Substitutions in a minibinder against a Bacillota tail completion protein

The target was a tail completion protein from Bacillota, or possibly one domain of it.

Target sequence: MVTTLKLSDIISKWRDALQASTSIQTYCTTNFSQTPKIYVGINGKSAPADTDCPLIILYPGSKSEGLELAEYTYKLTVAWIIIKDATTTTDNITEYTGVSECDELGQLIYQELAELSADNPISEVHYNIEPVAYYPRFPGRMDITLKIKPVNGYSIDY

Starting minibinder: SNRDLEIEKRIEAVIKEFREYRKEAEKEAEKLAKIVEELAKNGEKEEEYKKAAKKLSEAQRRIMPLTLFIKILEVVKEWHKEDRLRQ

Computed backbone of the complex, before any changes:
Amino acid sequence: MVTTLKLSDIISKWRDALQASTSIQTYCTTNFSQTPKIYVGINGKSAPADTDCPLIILYPGSKSEGLELAEYTYKLTVAWIIIKDATTTTDNITEYTGVSECDELGQLIYQELAELSADNPISEVHYNIEPVAYYPRFPGRMDITLKIKPVNGYSIDY
Amino acid sequence: SNRDLEIEKRIEAVIKEFREYRKEAEKEAEKLAKIVEELAKNGEKEEEYKKAAKKLSEAQRRIMPLTLFIKILEVVKEWHKEDRLRQ
């Protein structure tokens, strides 16, 4: 029997872990006055708006599985957006707090996914705070690679 | 393979569709921006100015989520292309 793991099953576990995360919920209510909305893909005809932020988007990417592979590879992507119209100025330094707050939300997301993946550690992440042309919107994105070694005749536990 | 190439084509079609949704939102925002600019020149219509500025903000609200999802789809398309070329 060929061992297989659906990308959508990984996404569902990510969705549930992020929804259940008290650290993410607390951070978002404290800094943005609402809990995050979580999407698996977007309906373009009714795409989320600024009022739906903070938001998190999950999407399955691609996978490589097969009997001749020593380990299987699963690639998935996560994005998030916050809205923050705030600056602080101290002496000659002016900071848009949304930059650091976007980065902190991204780190909390990553920590939850890393903990979920403790038995199959994340092998690679490409993490970006995206270039922002649309103040007060601050987006982030990460591309995650999981590598999981199949065990003879057993289901992949993720 | 031909199946892998078909997947890339389907993703590209969805990207083009989402680019059209974003273009529609940008056109509406551009139209409203011109109205707001004209009302700013005429200080006598403060209530109309505030209404137009609010509509402009609402028209812009979907552009970033659409842009971010287009980037997601572009990454996914590239991953499928890499998988095809590796085979």

All structures and binding outcomes described here were predicted from modeled complexes, and none was measured.

Variant 1. The binder received two substitutions in its second helix, V to Y at position 76 and D to S at position 83. By the model, this variant was far less likely to bind than the parent sequence, here the starting design. V76 had rested against target G61, and D83 had hydrogen-bonded to target S62. The variant could not be placed with confidence. Tyrosine may have been too bulky so near the target backbone, and serine may have been too short to keep the bond, but the two effects could not be separated.

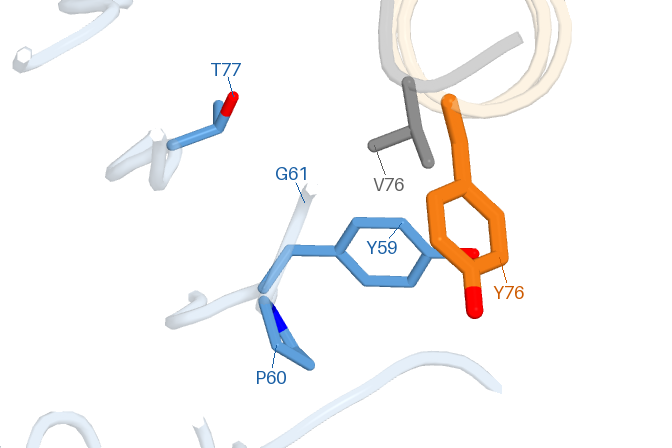
V to Y at binder position 76, with the old side chain in gray, the new one in orange, and target Y59, P60, G61 and T77 in blue. These views use one predicted model apiece and draw its polar contacts as dashes; the text follows the consensus of the predictions, so the two can differ.

Variant 2. Changing K to I at binder position 71 made binding less likely in the model. K71 had formed a salt bridge with target E130, which an uncharged isoleucine cannot do. Losing that charge pair was a plausible cause, although no reliable complex emerged to confirm it.

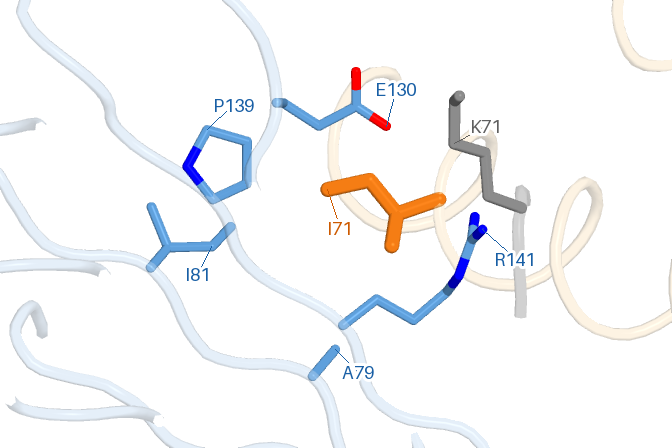
K to I at binder position 71, with target A79, I81, E130, P139 and R141.

Variant 3. Y to L at position 21, in the binder's first helix, was combined with V to F at position 75, in its second. The predicted likelihood of binding fell sharply. Y21 had lain against target G44 and K45, and V75 against target D143. The variant's placement was uncertain, so either the loss of a ring at the first site or crowding at the second could have been responsible.

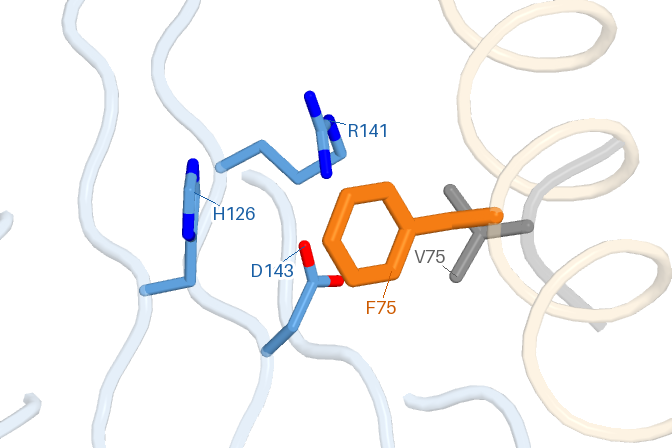
V to F at binder position 75, with target H126, R141 and D143.

Variant 4. With V to L at position 75 as its only substitution, the binder was less likely to bind, by the model. Leucine still touched target D143, but nearby binder I72 lost its contact with target A79. The longer side chain apparently added nothing and may have disturbed how the helix sat on the target's strands.

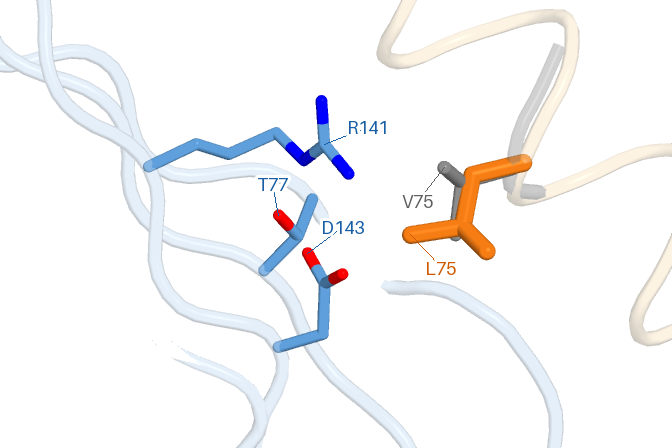
V to L at binder position 75, with target T77, R141 and D143.

Variant 5. The substitution was F to G at position 18, in the first helix, and the model rated the variant less likely to bind. F18 had covered I42 and G44 in a target loop. No dependable pose was found with glycine, which removes the side chain and also tends to destabilize helices. Either effect could have mattered.

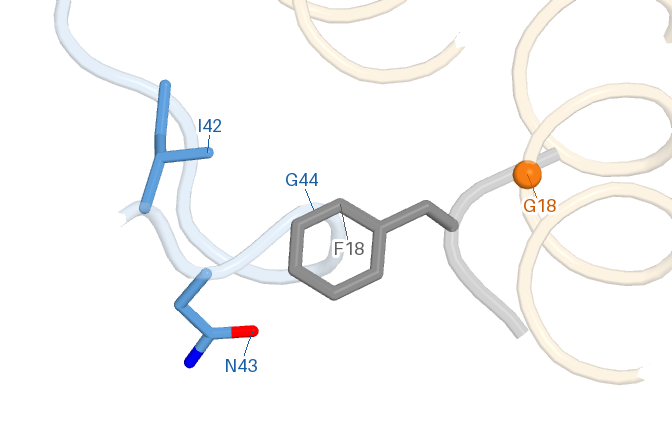
F to G at binder position 18, with target I42, N43 and G44.

Variant 6. After L to F at position 66, the binder was predicted to be about as likely to bind as before. Leucine had touched target A47, whereas phenylalanine touched target G44. Binder F69 and L73 picked up target A47 and I42, respectively, while binder Y21 lost target K45 and binder P65 lost target P48 and I81. These gains and losses seemed to cancel, and the parent sequence was kept.

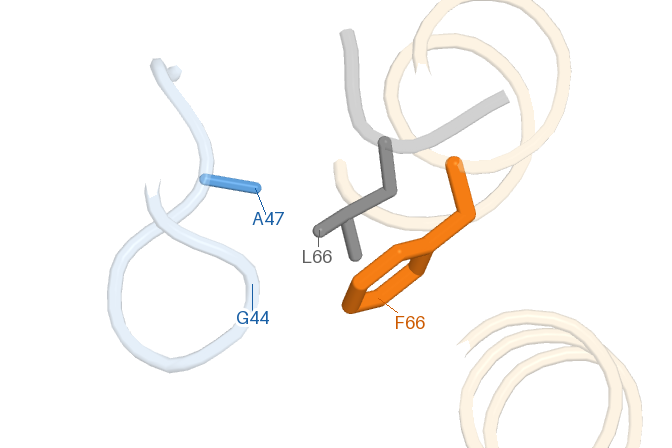
L to F at binder position 66, with target G44 and A47.

Variant 7. K to L at binder position 71 left the variant much less likely to bind, by the model, and without a trustworthy pose. Like isoleucine, leucine could not replace the salt bridge to target E130. Because leucine suits helices well, the two results pointed more toward lost charge than toward a weakened helix. They did not explain why leucine fared worse.

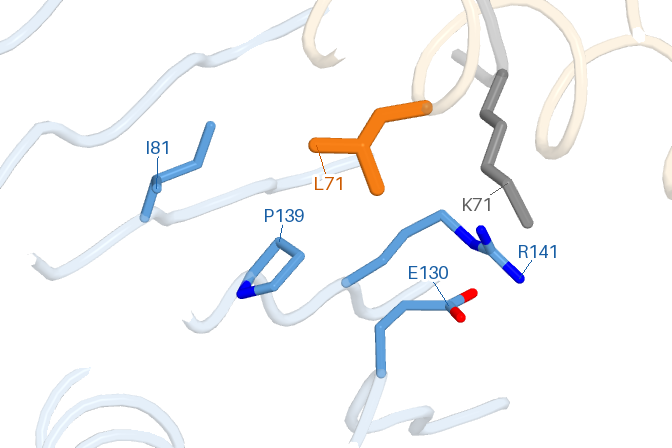
K to L at binder position 71, with target I81, E130, P139 and R141.

Variant 8. This variant paired R to H at position 61 with W to E at position 79. Binding became far less likely in the model. Binder R61 had contacted target A49 and D50, while binder W79 had spread across target G61, K75, L76, T77 and D143. The model could not settle on a complex. Glutamate would give up that broad packing and bring a negative charge near target D143, though the histidine may also have contributed.

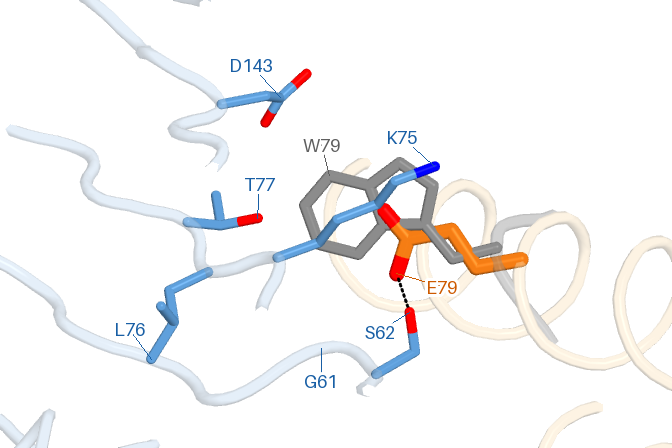
W to E at binder position 79, with target G61, S62, K75, L76, T77 and D143.

Variant 9. F to W at position 69 accompanied W to E at position 79, and the model judged the pair far less likely to bind. Binder F69 had nestled among target G41, I42, I57 and Y59. The variant had no convincing pose. Glutamate at 79 was common to this result and the previous one, making it the likelier cause, but tryptophan at 69 was never tested alone.

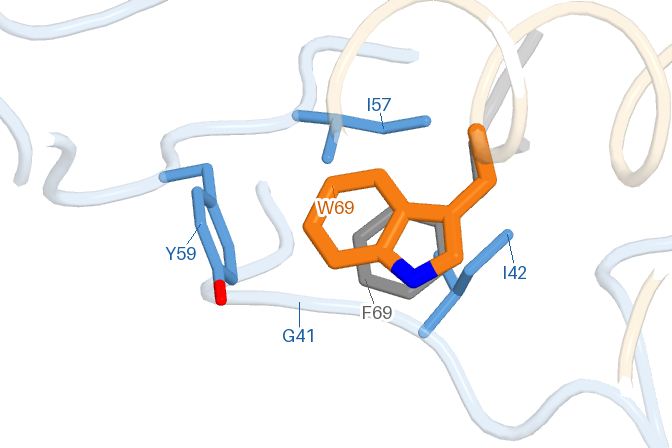
F to W at binder position 69, with target G41, I42, I57 and Y59.

Variant 10. Replacing F with M at binder position 69 left the modeled likelihood of binding essentially unchanged. Methionine kept the contacts with target G41, I42 and Y59 but not with I57. A flexible nonpolar side chain could apparently stand in for the ring. With no gain, the parent sequence stayed as it was.

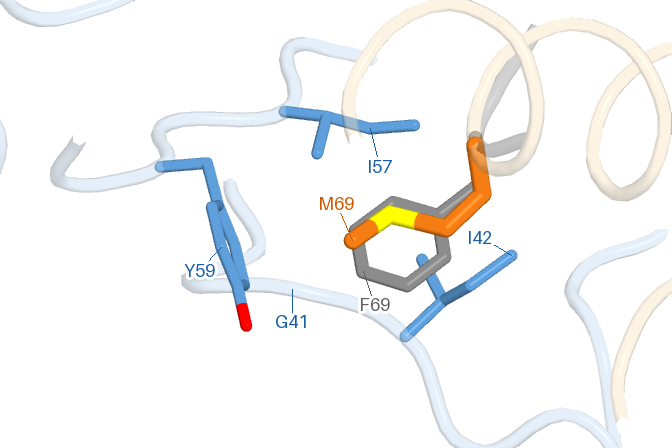
F to M at binder position 69, with target G41, I42, I57 and Y59.

Variant 11. A binder carrying M to S at position 64 was far less likely to bind, according to the model. M64 had reached into a patch formed by target I81, Y134, R137 and P139. Small, polar serine probably left that largely nonpolar surface uncovered, although the new complex was too uncertain to inspect.

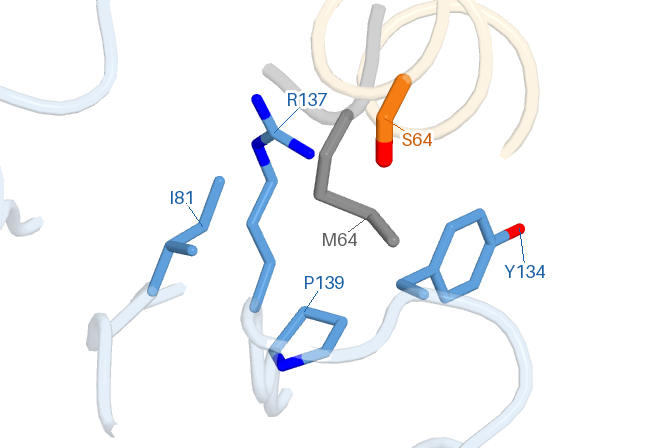
M to S at binder position 64, with target I81, Y134, R137 and P139.

Variant 12. R to F at position 62 was made together with V to L at position 75. The model found this variant less likely to bind. Binder R62 had leaned on target A47, and binder V75 on target D143, but the new arrangement could not be resolved. Leucine at 75 had already been unfavorable alone, so the result showed only that phenylalanine at 62 did not rescue it.

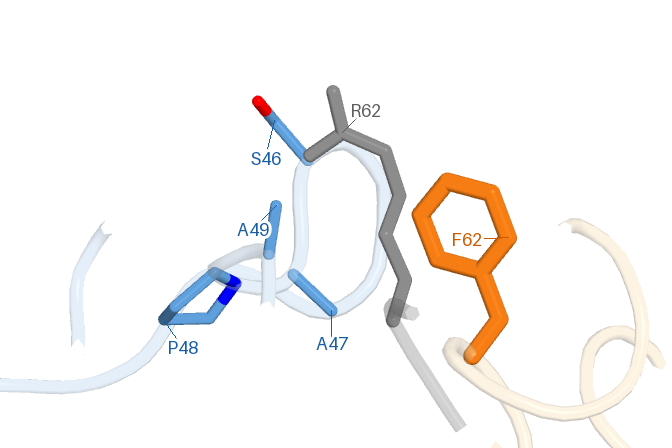
R to F at binder position 62, with target S46, A47, P48 and A49.

Variant 13. When L was changed to K at position 68, the predicted chance of binding dropped steeply. Binder L68 had packed against target A79, I81 and P139, all nonpolar. The lysine variant found no credible fit, probably because burying a charge there would strip it of water without supplying a close partner.

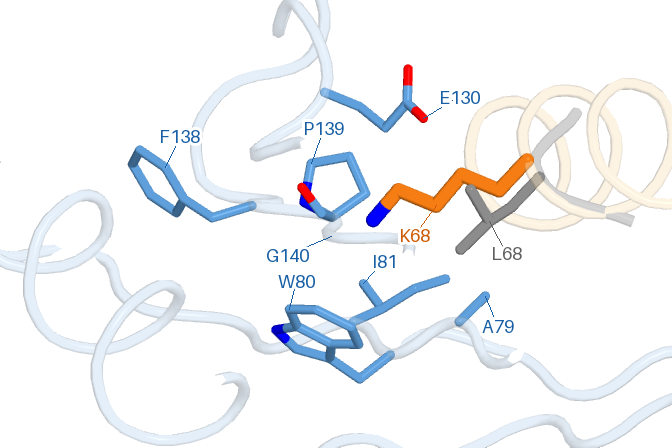
L to K at binder position 68, with the variant laid onto the earlier design's pose beside target A79, W80, I81, E130, F138, P139 and G140.

Variant 14. The substitution was P to W at position 65, in the second helix. By the model, the variant was far more likely to bind, and it became the parent sequence. Proline had touched only target P48 and I81. Tryptophan kept these, added target I42, G44, S46, A47 and I57, and hydrogen-bonded to the backbone of target N43 and G44. Binder F18, R61 and F69 gained contacts with target K45, R137 and G44, respectively, while binder Y21, L66 and L68 lost target G44, A47 and P139. The large ring seemed to fill space between the target's loop and strands, and removing proline may also have steadied the helix.

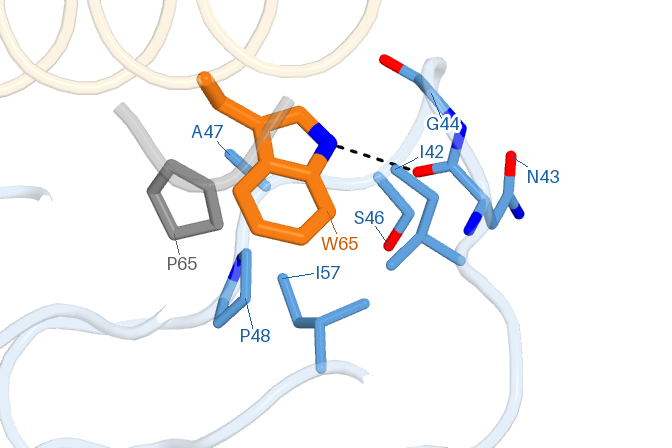
P to W at binder position 65, with target I42, N43, G44, S46, A47, P48 and I57.

Variant 15. M to F at position 64 and F to K at position 69 were added to the W65 parent sequence. Together they made binding less likely in the model, and neither was kept. Binder F64 touched the same target residues as methionine had. Binder K69 retained target I42 and G44 and added hydrogen bonds to the backbone of target N43, G44 and S46. Binder W65 gained target L55 and a bond to the P48 backbone. However, binder S57 lost its hydrogen bonds to target R137, and binder F18 lost target K45. Those losses, or the cost of partly burying lysine, may have outweighed the new bonds.

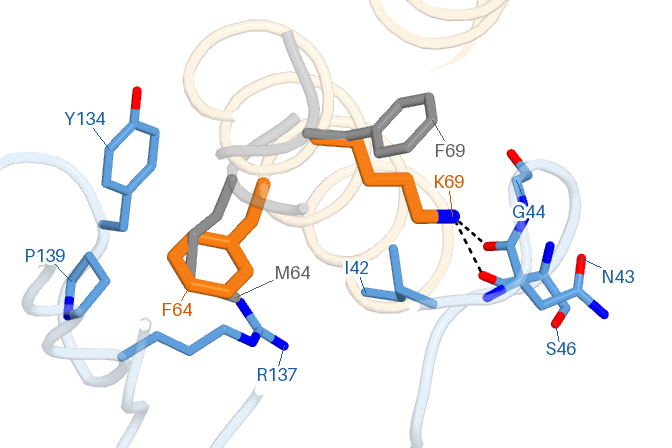
M to F at binder position 64 and F to K at position 69, with target I42, N43, G44, S46, Y134, R137 and P139.

Variant 16. F to Y at position 18 and R to G at position 61 were made in the W65 parent sequence. The model rated this variant more likely to bind, and both substitutions were carried forward. Binder F18 had touched target G44 and K45, whereas tyrosine stayed on G44 and hydrogen-bonded to its backbone. Binder R61 had contacted target A49 and R137, while glycine only grazed R137. Binder Y21 regained target G44. Binder W65 gave up target I42 and its bonds to N43 and G44, gaining target C53 and a bond to the P48 backbone. The tyrosine hydroxyl may have helped, as may removing a positive charge near target R137, but neither substitution was isolated.

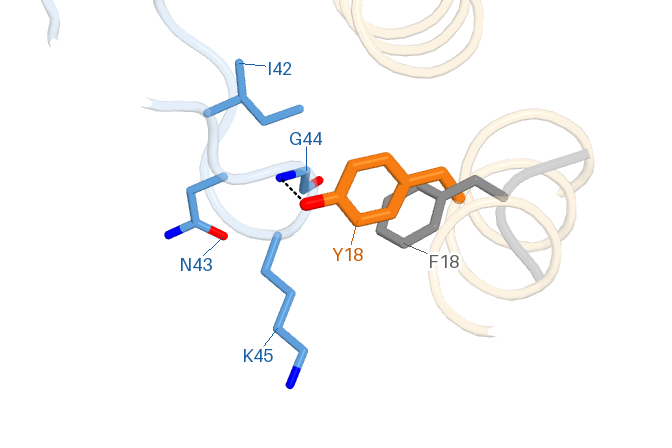
F to Y at binder position 18, with target I42, N43, G44 and K45.

Variant 16 was the best design overall. With Y18, G61 and W65, it had a confidently modeled interface and was predicted to be far more likely to bind than the starting design.

Final minibinder: SNRDLEIEKRIEAVIKEYREYRKEAEKEAEKLAKIVEELAKNGEKEEEYKKAAKKLSEAQGRIMWLTLFIKILEVVKEWHKEDRLRQ

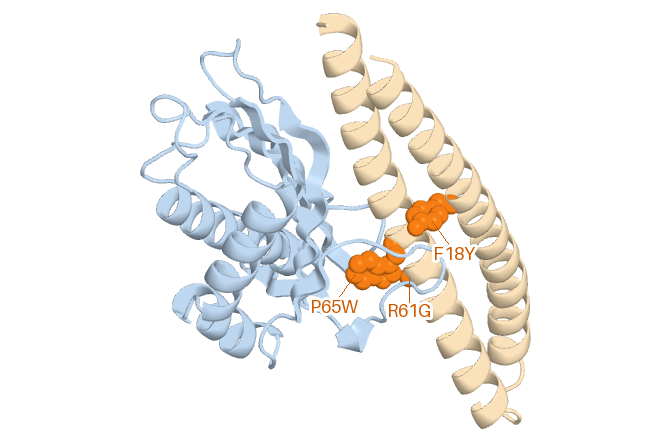
The whole final complex, with the target in pale blue, the binder in pale orange, and side chains that differ from the start as orange spheres.

The predictions favored a nonpolar core on the binder's second helix. The clearest gain came from tryptophan at 65, which finally lay against target A47, P48, C53, L55 and I81. Beside it, the model preferred methionine over serine at 64, facing target I81, Y134 and P139, and leucine over lysine at 68, facing target A79 and I81. Binder position 69 accepted phenylalanine or methionine, at least in the starting design. Aromatic residues at binder positions 18 and 21 covered the target loop around G44 and K45.

Farther along, the predictions favored keeping compact valine at binder position 75 and, on evidence from paired substitutions only, V76, W79 and D83. Lysine at 71 was preferred to isoleucine or leucine, although in the final complex it sat near the like-charged target R141 and no longer paired with E130. The changes to avoid, by the model, were shrinking the side chains at 18 or 64, putting charge into the nonpolar core, and adding bulk at 75.